# Mutating a minibinder against a putative pre-16S rRNA nuclease

The target is a putative pre-16S rRNA nuclease from Actinomycetota, or possibly one domain of it. Its site combines a loop and strand near the N-terminus with a largely hydrophobic helical surface, bordered by charged residues.

Target sequence: MRSLGIDLGSKRVGVAMSDSSGTIASPLTVIVRGPNRAQDHKKIQQLIDEYEVDCVVVGMPISMSGKLGTAANSAQDEISEMRNTLTVPIYSYDERLTSKTANDSMIMANMKAQARRRIVDKIAAAVMLQGWLDHADRKKS

Starting 67-residue minibinder: SPEVKRMFLDALERLRKLMAKVGMSPESIRETVAAFYKYKDLPDESLRALIPYLPFLPRRVRARAAQ

Backbone model:
């Protein structure tokens, strides 16, 4: 099952993709936000069609307290819009789960210290998608 | 630099070997290697961001195969 990982940023959308077996996530591309979300979602659908993606996984930026702040509420709204537009199932993944291990924390800290903006967005999407691929309950939304 | 590029390619080769050792299909291995190899000529700061991610993957690949 080939998965597409989506990191919803305000100015850029980070994109990662798994191999066809759904084992390894790798950075794919960055979508620079257009005039509206519908145009951004068309670009995502183009990737789904091009790579024959089976599902989309969107990272959820939930605060460490568990409260849904403005960013999490905005992400939920955009996911609802994507469900009306994209042709494959969409899962959400709690980004707190990707940052809870020492390994994931070290990777994210190193990326912030060493990376250009666009490569960091792709890697963040890949880290999130890899967490989802490794988690037993991958179908949460 | 040649040193940072070498570090990146070494890490990618270690990932390739582990994927083969745990029995991932040749297609999945080729897809994964190609997906990272396309970045081989990025500036050092970008390669330094990718390098820590590659060693992280071998542990997850081994753990996933054991499940």
């Amino acid at each position: 099952m080939r998965s597409l990982g989506i990191d919803l940023g305000s100015k850029r959308v980070g994109v990662a993709m798994s191999d066809s077996s759904g084992t390894i996530a790798s950075p794919l591309t960055v979508i620079v936000r257009g005039p509206n979300r519908a145009q951004d979602h068309k670009k995502i659908q183009q990737l789904i069609d091009e790579y024959e993606v089976d599902c989309v996984v969107v990272g959820m930026p939930i605060s460490m307290s568990g409260k849904l702040g403005t960013a999490a509420n905005s992400a939920q709204d955009e996911i609802s819009e994507m469900r009306n537009t994209l042709t494959v199932p969409i899962y959400s993944y709690d980004e707190r789960l990707t940052s809870k291990t020492a390994n994931d924390s070290m990777i994210m800290a190193n990326m912030k210290a060493q990376a250009r903006r666009r490569i960091v967005d792709k890697i963040a999407a890949a880290v999130m998608l890899q967490g989802w691929l490794d988690h037993a309950d991958r179908k949460k939304s | 630099s040649p040193e940072v590029k070498r570090m990146f390619l070494d890490a990618l080769e270690r990932l390739r070997k582990l994927m083969a050792k745990v029995g991932m299909s040749p297609e999945s291995i080729r897809e994964t290697v190609a997906a990272f190899y396309k970045y081989k000529d990025l500036p050092d700061e970008s390669l330094r961001a990718l390098i820590p991610y590659l060693p992280f993957l071998p542990r997850r690949v081994r753990a996933r195969a054991a499940q």

All structures and outcomes here are computed predictions that have not been verified by measurement. Each step mutates the template, meaning the best design so far.

## Step 1: A49L

Binder Ala49, in helix 3, grazes target Gln114 and Ile123. With leucine, predicted binding is essentially unchanged, and the template stays. Leu49 rests against target Gln114, a polar neighbour that probably offers little hydrophobic reward.

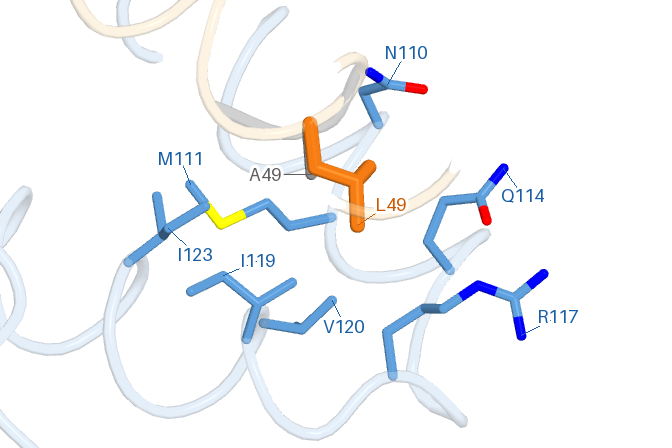
A49L, with the old side chain gray, the new one orange and target residues, including Gln114 and Ile123, blue. Dashes in these pictures mark polar contacts in a single prediction; the text goes by what most predictions agree on, which may be fewer bonds.

## Step 2: E31D/L50K/R64Q

Binder Glu31 forms a salt bridge with target Arg2 and hydrogen-bonds to the Ser20 backbone. Binder Leu50 lies against target Ile119 and Ile123, and binder Arg64 against Thr23. Predicted binding is greatly reduced, with no reliable placement of the binder. Burying lysine between isoleucines may be costly, although its effect is not isolated.

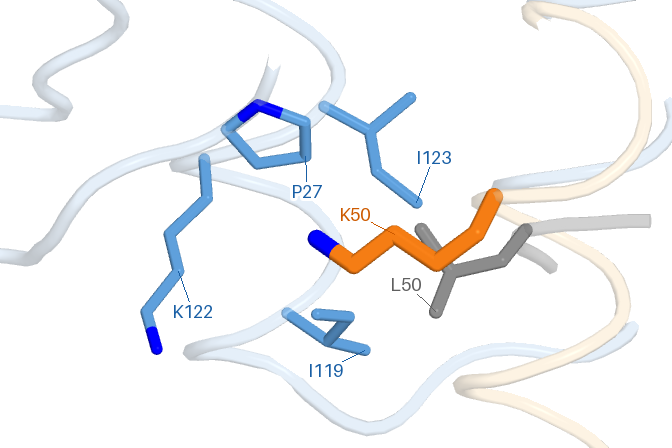
L50K, overlaid on the template's pose, near target Ile119 and Ile123.

## Step 3: K38M/F56Y/R59Y

Binder Lys38 hydrogen-bonds to the target's Leu28 backbone, while Phe56 contacts target Asn103 and Ile107, and Arg59 brushes Asn103. The modelled interaction gets much weaker. No dependable arrangement emerges; methionine's inability to replace the lysine hydrogen bond is one possible cause.

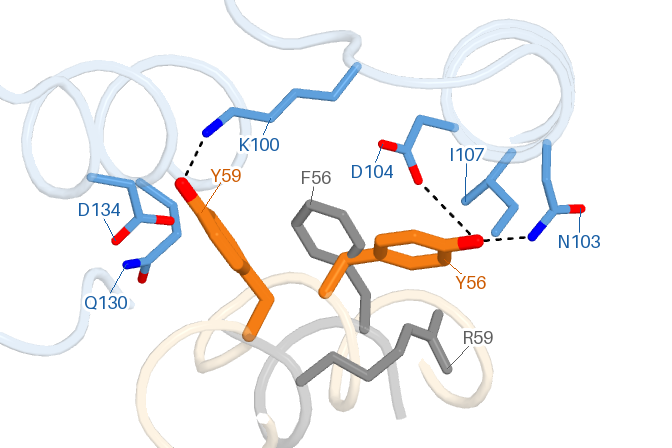
F56Y/R59Y near target Asn103, Asp104 and Ile107.

## Step 4: S28H/L57M/Q67N

Binder Ser28 hydrogen-bonds to target Asp19, Leu57 meets target Ile24 and Gln130, and the terminal Gln67 has no lasting contact. This variant is a far poorer predicted binder. Its position is uncertain, so crowding by the larger histidine is only a conjecture.

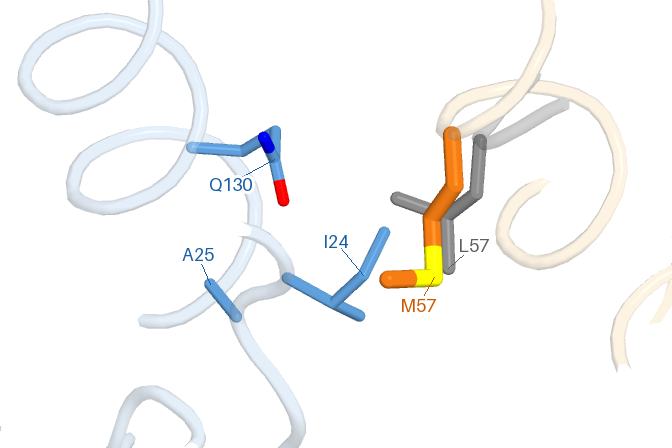
L57M, overlaid on the template's pose, near target Ile24 and Gln130.

## Step 5: E27R/S46D/P52M

Binder Glu27 grazes target Ser20, while Ser46 and Pro52 contact target Ile119 and Asn110, respectively. Predicted binding is improved, and this becomes the template. Asp46 keeps the Ile119 contact and adds a salt bridge to target Arg117, plausibly helping, although the mutations are not tested separately. Met52 makes only glancing contacts, and Arg27 sits near the like-charged target Arg2.

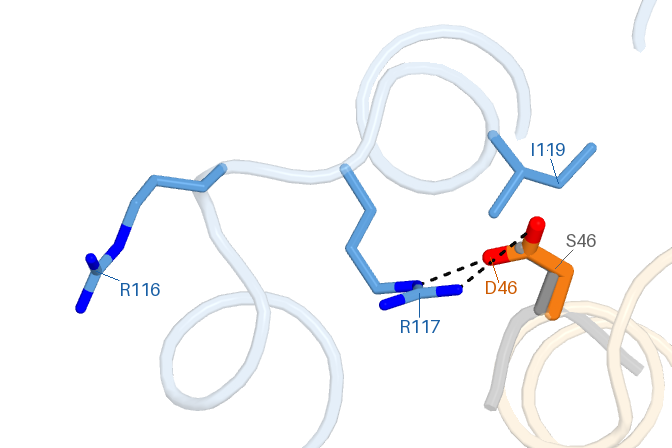
S46D near target Arg116, Arg117 and Ile119.

## Step 6: L15F

Binder Leu15, in helix 1, makes no persistent target contact. Predicted binding is weaker with phenylalanine. The ring only brushes target Ile24, while binder Asp46 loses its salt bridge, suggesting that the added bulk disturbs the interface indirectly.

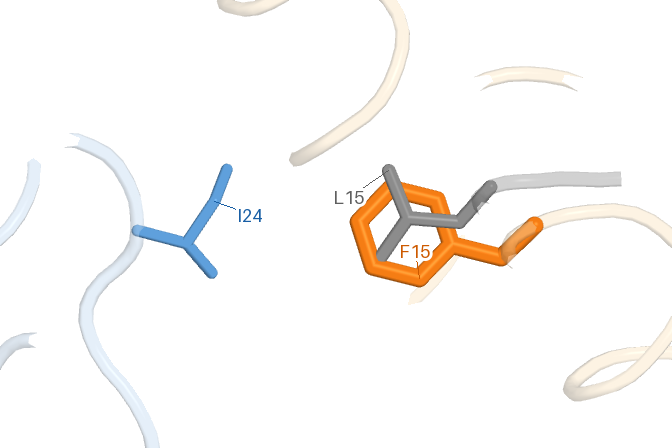
L15F near target Ile24.

## Step 7: E31W/K38L/L57N

Binder Glu31 engages target Arg2 and Ser20, Lys38 bonds to the target's Leu28 backbone, and Leu57 touches target Ile24 and Gln130. Predicted binding is sharply reduced. The binder cannot be placed with confidence, perhaps because polar links and a hydrophobic contact disappear together.

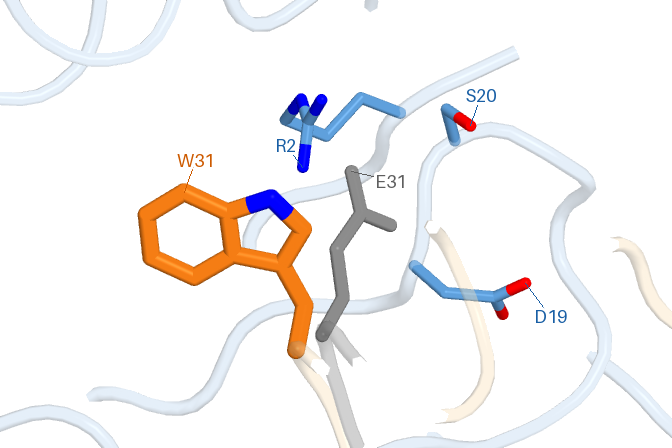
E31W near target Arg2, Asp19 and Ser20.

## Step 8: Y53R/F56Y/R60A

Binder Tyr53 hydrogen-bonds to the target backbone at Ala25 and Ala126 and nestles against Ile123, Ala126 and Val127. Binder Phe56 meets target Asn103 and Ile107, and Arg60 pairs with target Asp104 and Asp134. The result is a much poorer predicted binder. Arg53 lacks the backbone bonds and Ala60 the salt bridges, losses that apparently outweigh Tyr56's new hydrogen bond to Asp104.

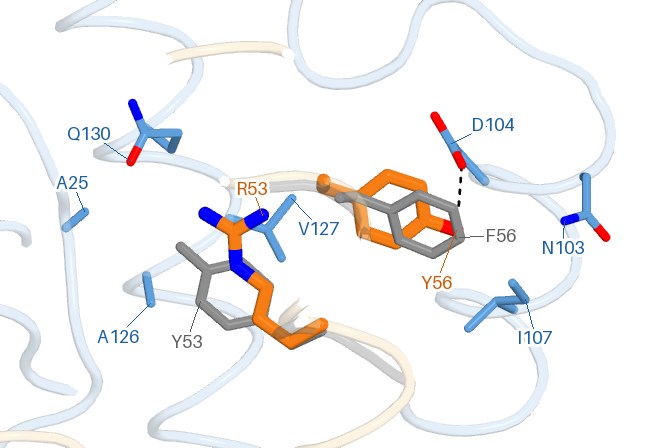
Y53R/F56Y near target Ala25, Asp104, Val127 and Gln130.

## Step 9: A49L

In the current template, binder Ala49 still skims target Gln114 and Ile123. Leucine leaves predicted binding about the same and is not kept. It reaches target Asn110 and Gln114, polar contacts that seem to add little.

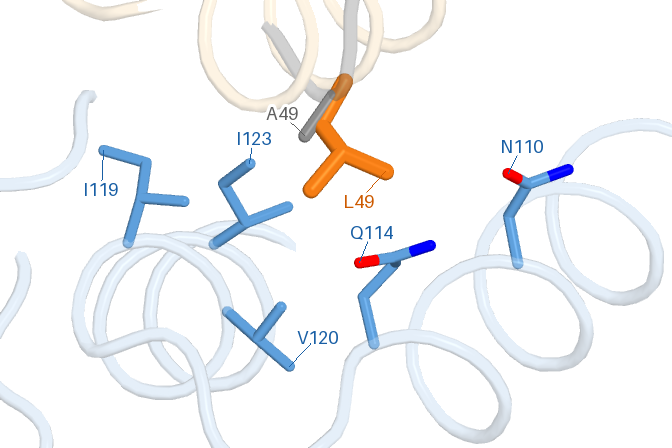
A49L near target Asn110 and Gln114.

## Step 10: S28T/D46W/R59H

Binder Ser28 bonds to target Asp19, Asp46 engages target Arg117 and Ile119, and Arg59 grazes target Asn103. The modelled interaction becomes far weaker. Thr28 retains its bond, but Trp46 cannot form the salt bridge, and binder Tyr39 and Leu42 lose contact with Ile119. The bulky indole may displace them.

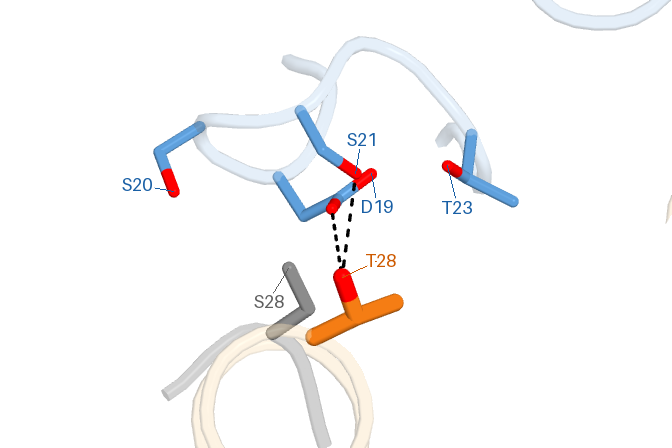
S28T near target Asp19, Ser21 and Thr23.

## Step 11: P2L

Binder Pro2, at the start of helix 1, has no stable target contact. Predicted binding is effectively unchanged, and the template stands. Leu2 is likewise away from the interface, which probably explains the indifference.

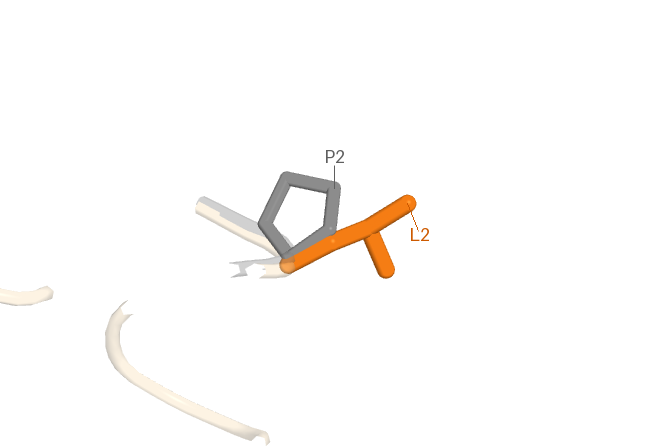
P2L, with no target residue close enough to draw.

## Step 12: P55K

Binder Pro55, in helix 3, has no stable target contact. Predicted binding is stronger with lysine, which joins the template. Lys55 also lacks a target partner, although binder Arg64 trades a backbone bond at target Ser21 for one at Leu133. Removing proline may regularize the helix; direct contacts do not explain the gain.

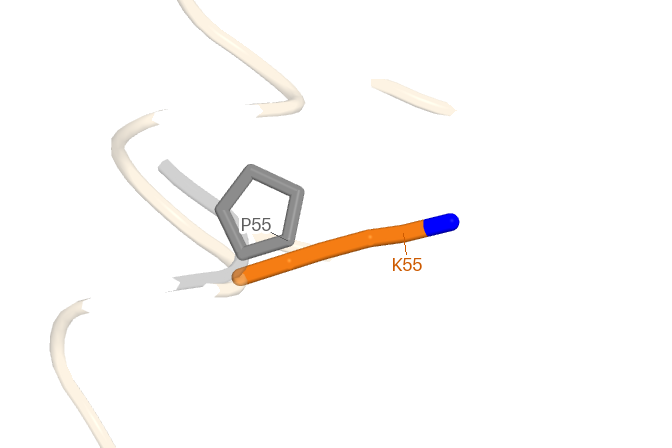
P55K, with no target residue near enough to show.

## Step 13: T32V

Binder Thr32, in helix 2, leans on target Ile24. Valine gives comparable predicted binding and is not adopted. Similar in shape, it keeps that contact and adds target Asp19, suggesting that the hydroxyl is dispensable.

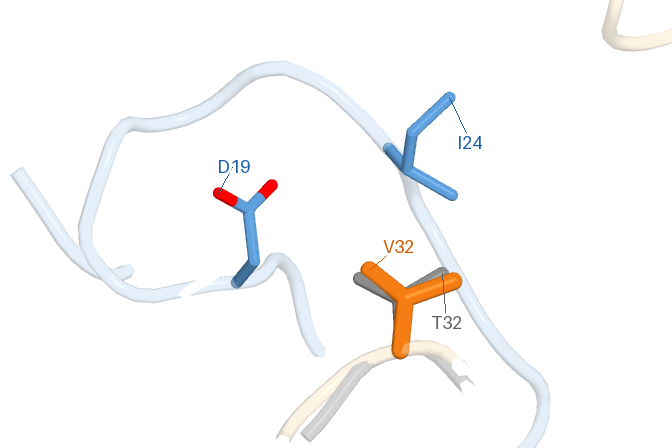
T32V near target Asp19 and Ile24.

## Step 14: D10E/L42N/A49L

Binder Asp10 has no regular target partner, loop residue Leu42 contacts target Ile119, and Ala49 grazes target Ile123. Predicted binding is much weaker. The binder shifts, Asn42 loses contact, and Leu49 now meets target Pro27, Ile119, Lys122 and Ile123. Since A49L alone is neutral in earlier templates, losing the hydrophobic Leu42 is a reasonable suspect.

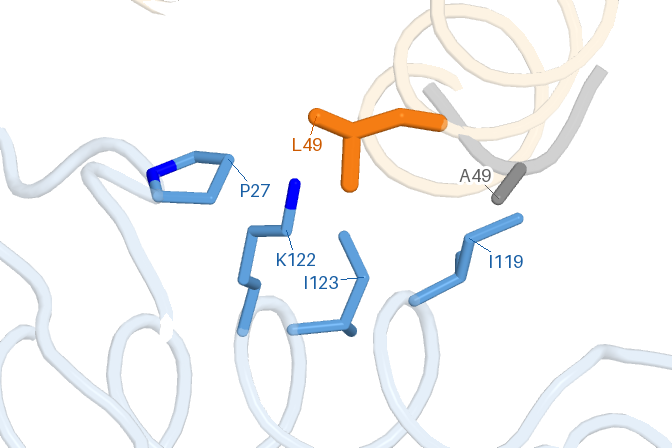
A49L, with the old binder overlaid on the new pose, near target Pro27, Ile119, Lys122 and Ile123.

## Step 15: L15F/T32V/A49L

Binder Leu15 lacks a lasting target contact, Thr32 touches target Ile24, and Ala49 brushes target Ile123. The modelled interaction holds roughly level, so the template remains. Phe15 and Val32 both contact Ile24, and Leu49 meets target Asn110 and Gln114. Why L15F is tolerated here but not in step 6 is unclear.

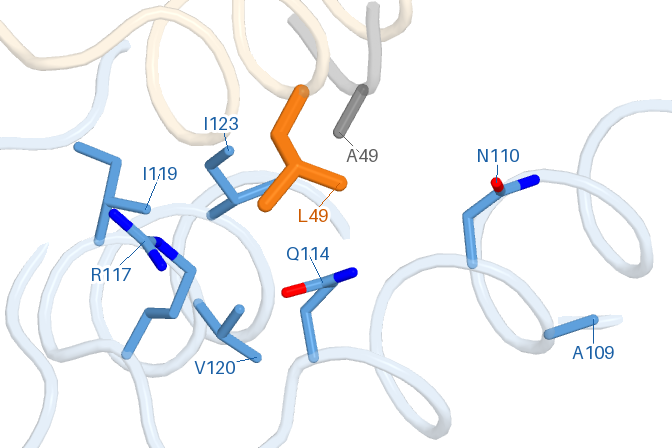
A49L near target Asn110, Gln114 and Ile123.

## Step 16: M52A

Binder Met52 has no consistent target contact in this template. Predicted binding is about unchanged, and methionine stays. Ala52 just reaches target Ile107, and the tolerated truncation suggests that the long side chain contributes little.

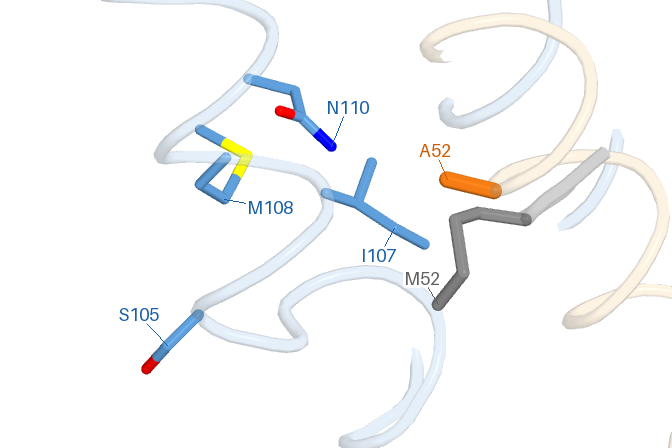
M52A near target Ile107 and Asn110.

## Step 17: T32Q/R60L/R64K

Binder Thr32 contacts target Ile24, Arg60 pairs with target Asp134, and Arg64 bonds to the target backbone at Gly22 and Leu133. Predicted binding is reduced. Gln32 gains a hydrogen bond to target Ser26, but Leu60 forfeits the salt bridge, Lys64 the Leu133 bond, and binder Ser28 its hold on target Asp19. These losses probably dominate.

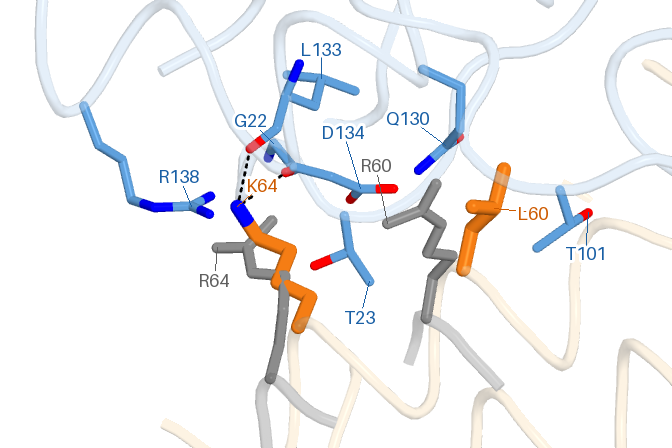
R60L/R64K near target Gly22, Leu133, Asp134 and Arg138.

## Step 18: T32M/L50A/R64A

Binder Thr32 touches target Ile24, Leu50 covers target Ile119 and Ile123, and Arg64 links target Gly22 and Leu133. The variant is a poorer predicted binder. Met32 spreads over target Asp19, Ile24 and Ser26, but both alanines make only faint contact, so lost packing and hydrogen bonds are likely responsible.

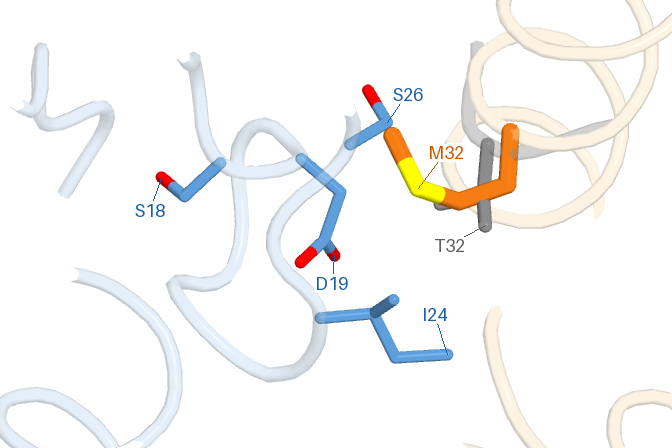
T32M near target Asp19, Ile24 and Ser26.

## Final design: E27R/S46D/P52M/P55K

The best design comes from step 12 and is a far better predicted binder than the start, with a confidently modelled interface.

Final sequence: SPEVKRMFLDALERLRKLMAKVGMSPRSIRETVAAFYKYKDLPDEDLRALIMYLKFLPRRVRARAAQ

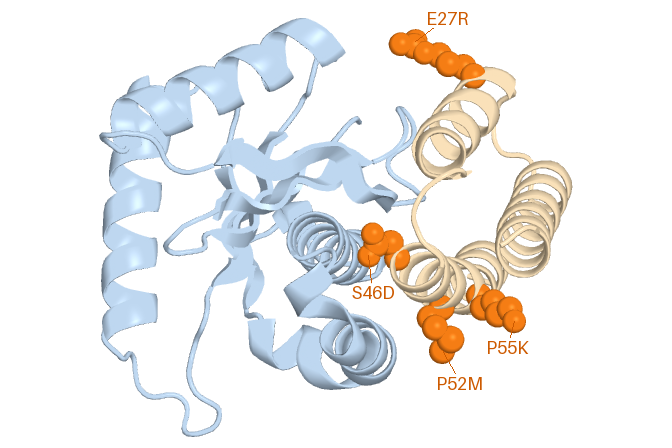
The final complex, with the target pale blue, the binder pale orange and mutated side chains as orange spheres.

The predictions favor a hydrophobic centre: binder Phe36 and Tyr39 over target Pro27, Leu42 and Leu50 against target Ile119, and Tyr53 against target Ile123 and Val127. Both tyrosines also hydrogen-bond to the target backbone.

Around this centre, they favor matched polar groups: a small hydroxyl at binder position 28 for target Asp19, glutamate at 31 for target Arg2, arginine at 60 for target Asp134, and long donors at 38 and 64 for the target backbone. Aspartate appears suitable at binder position 46, although its salt bridge is absent from the final model, and lysine is preferred over proline at 55.

Extra hydrophobic contact at binder positions 32 and 49 brings no clear predicted gain. The changes to avoid, judging mostly from combined mutations, are shrinking the central hydrophobic residues, making them polar or charged, and replacing the surrounding polar groups with bulky or nonpolar ones.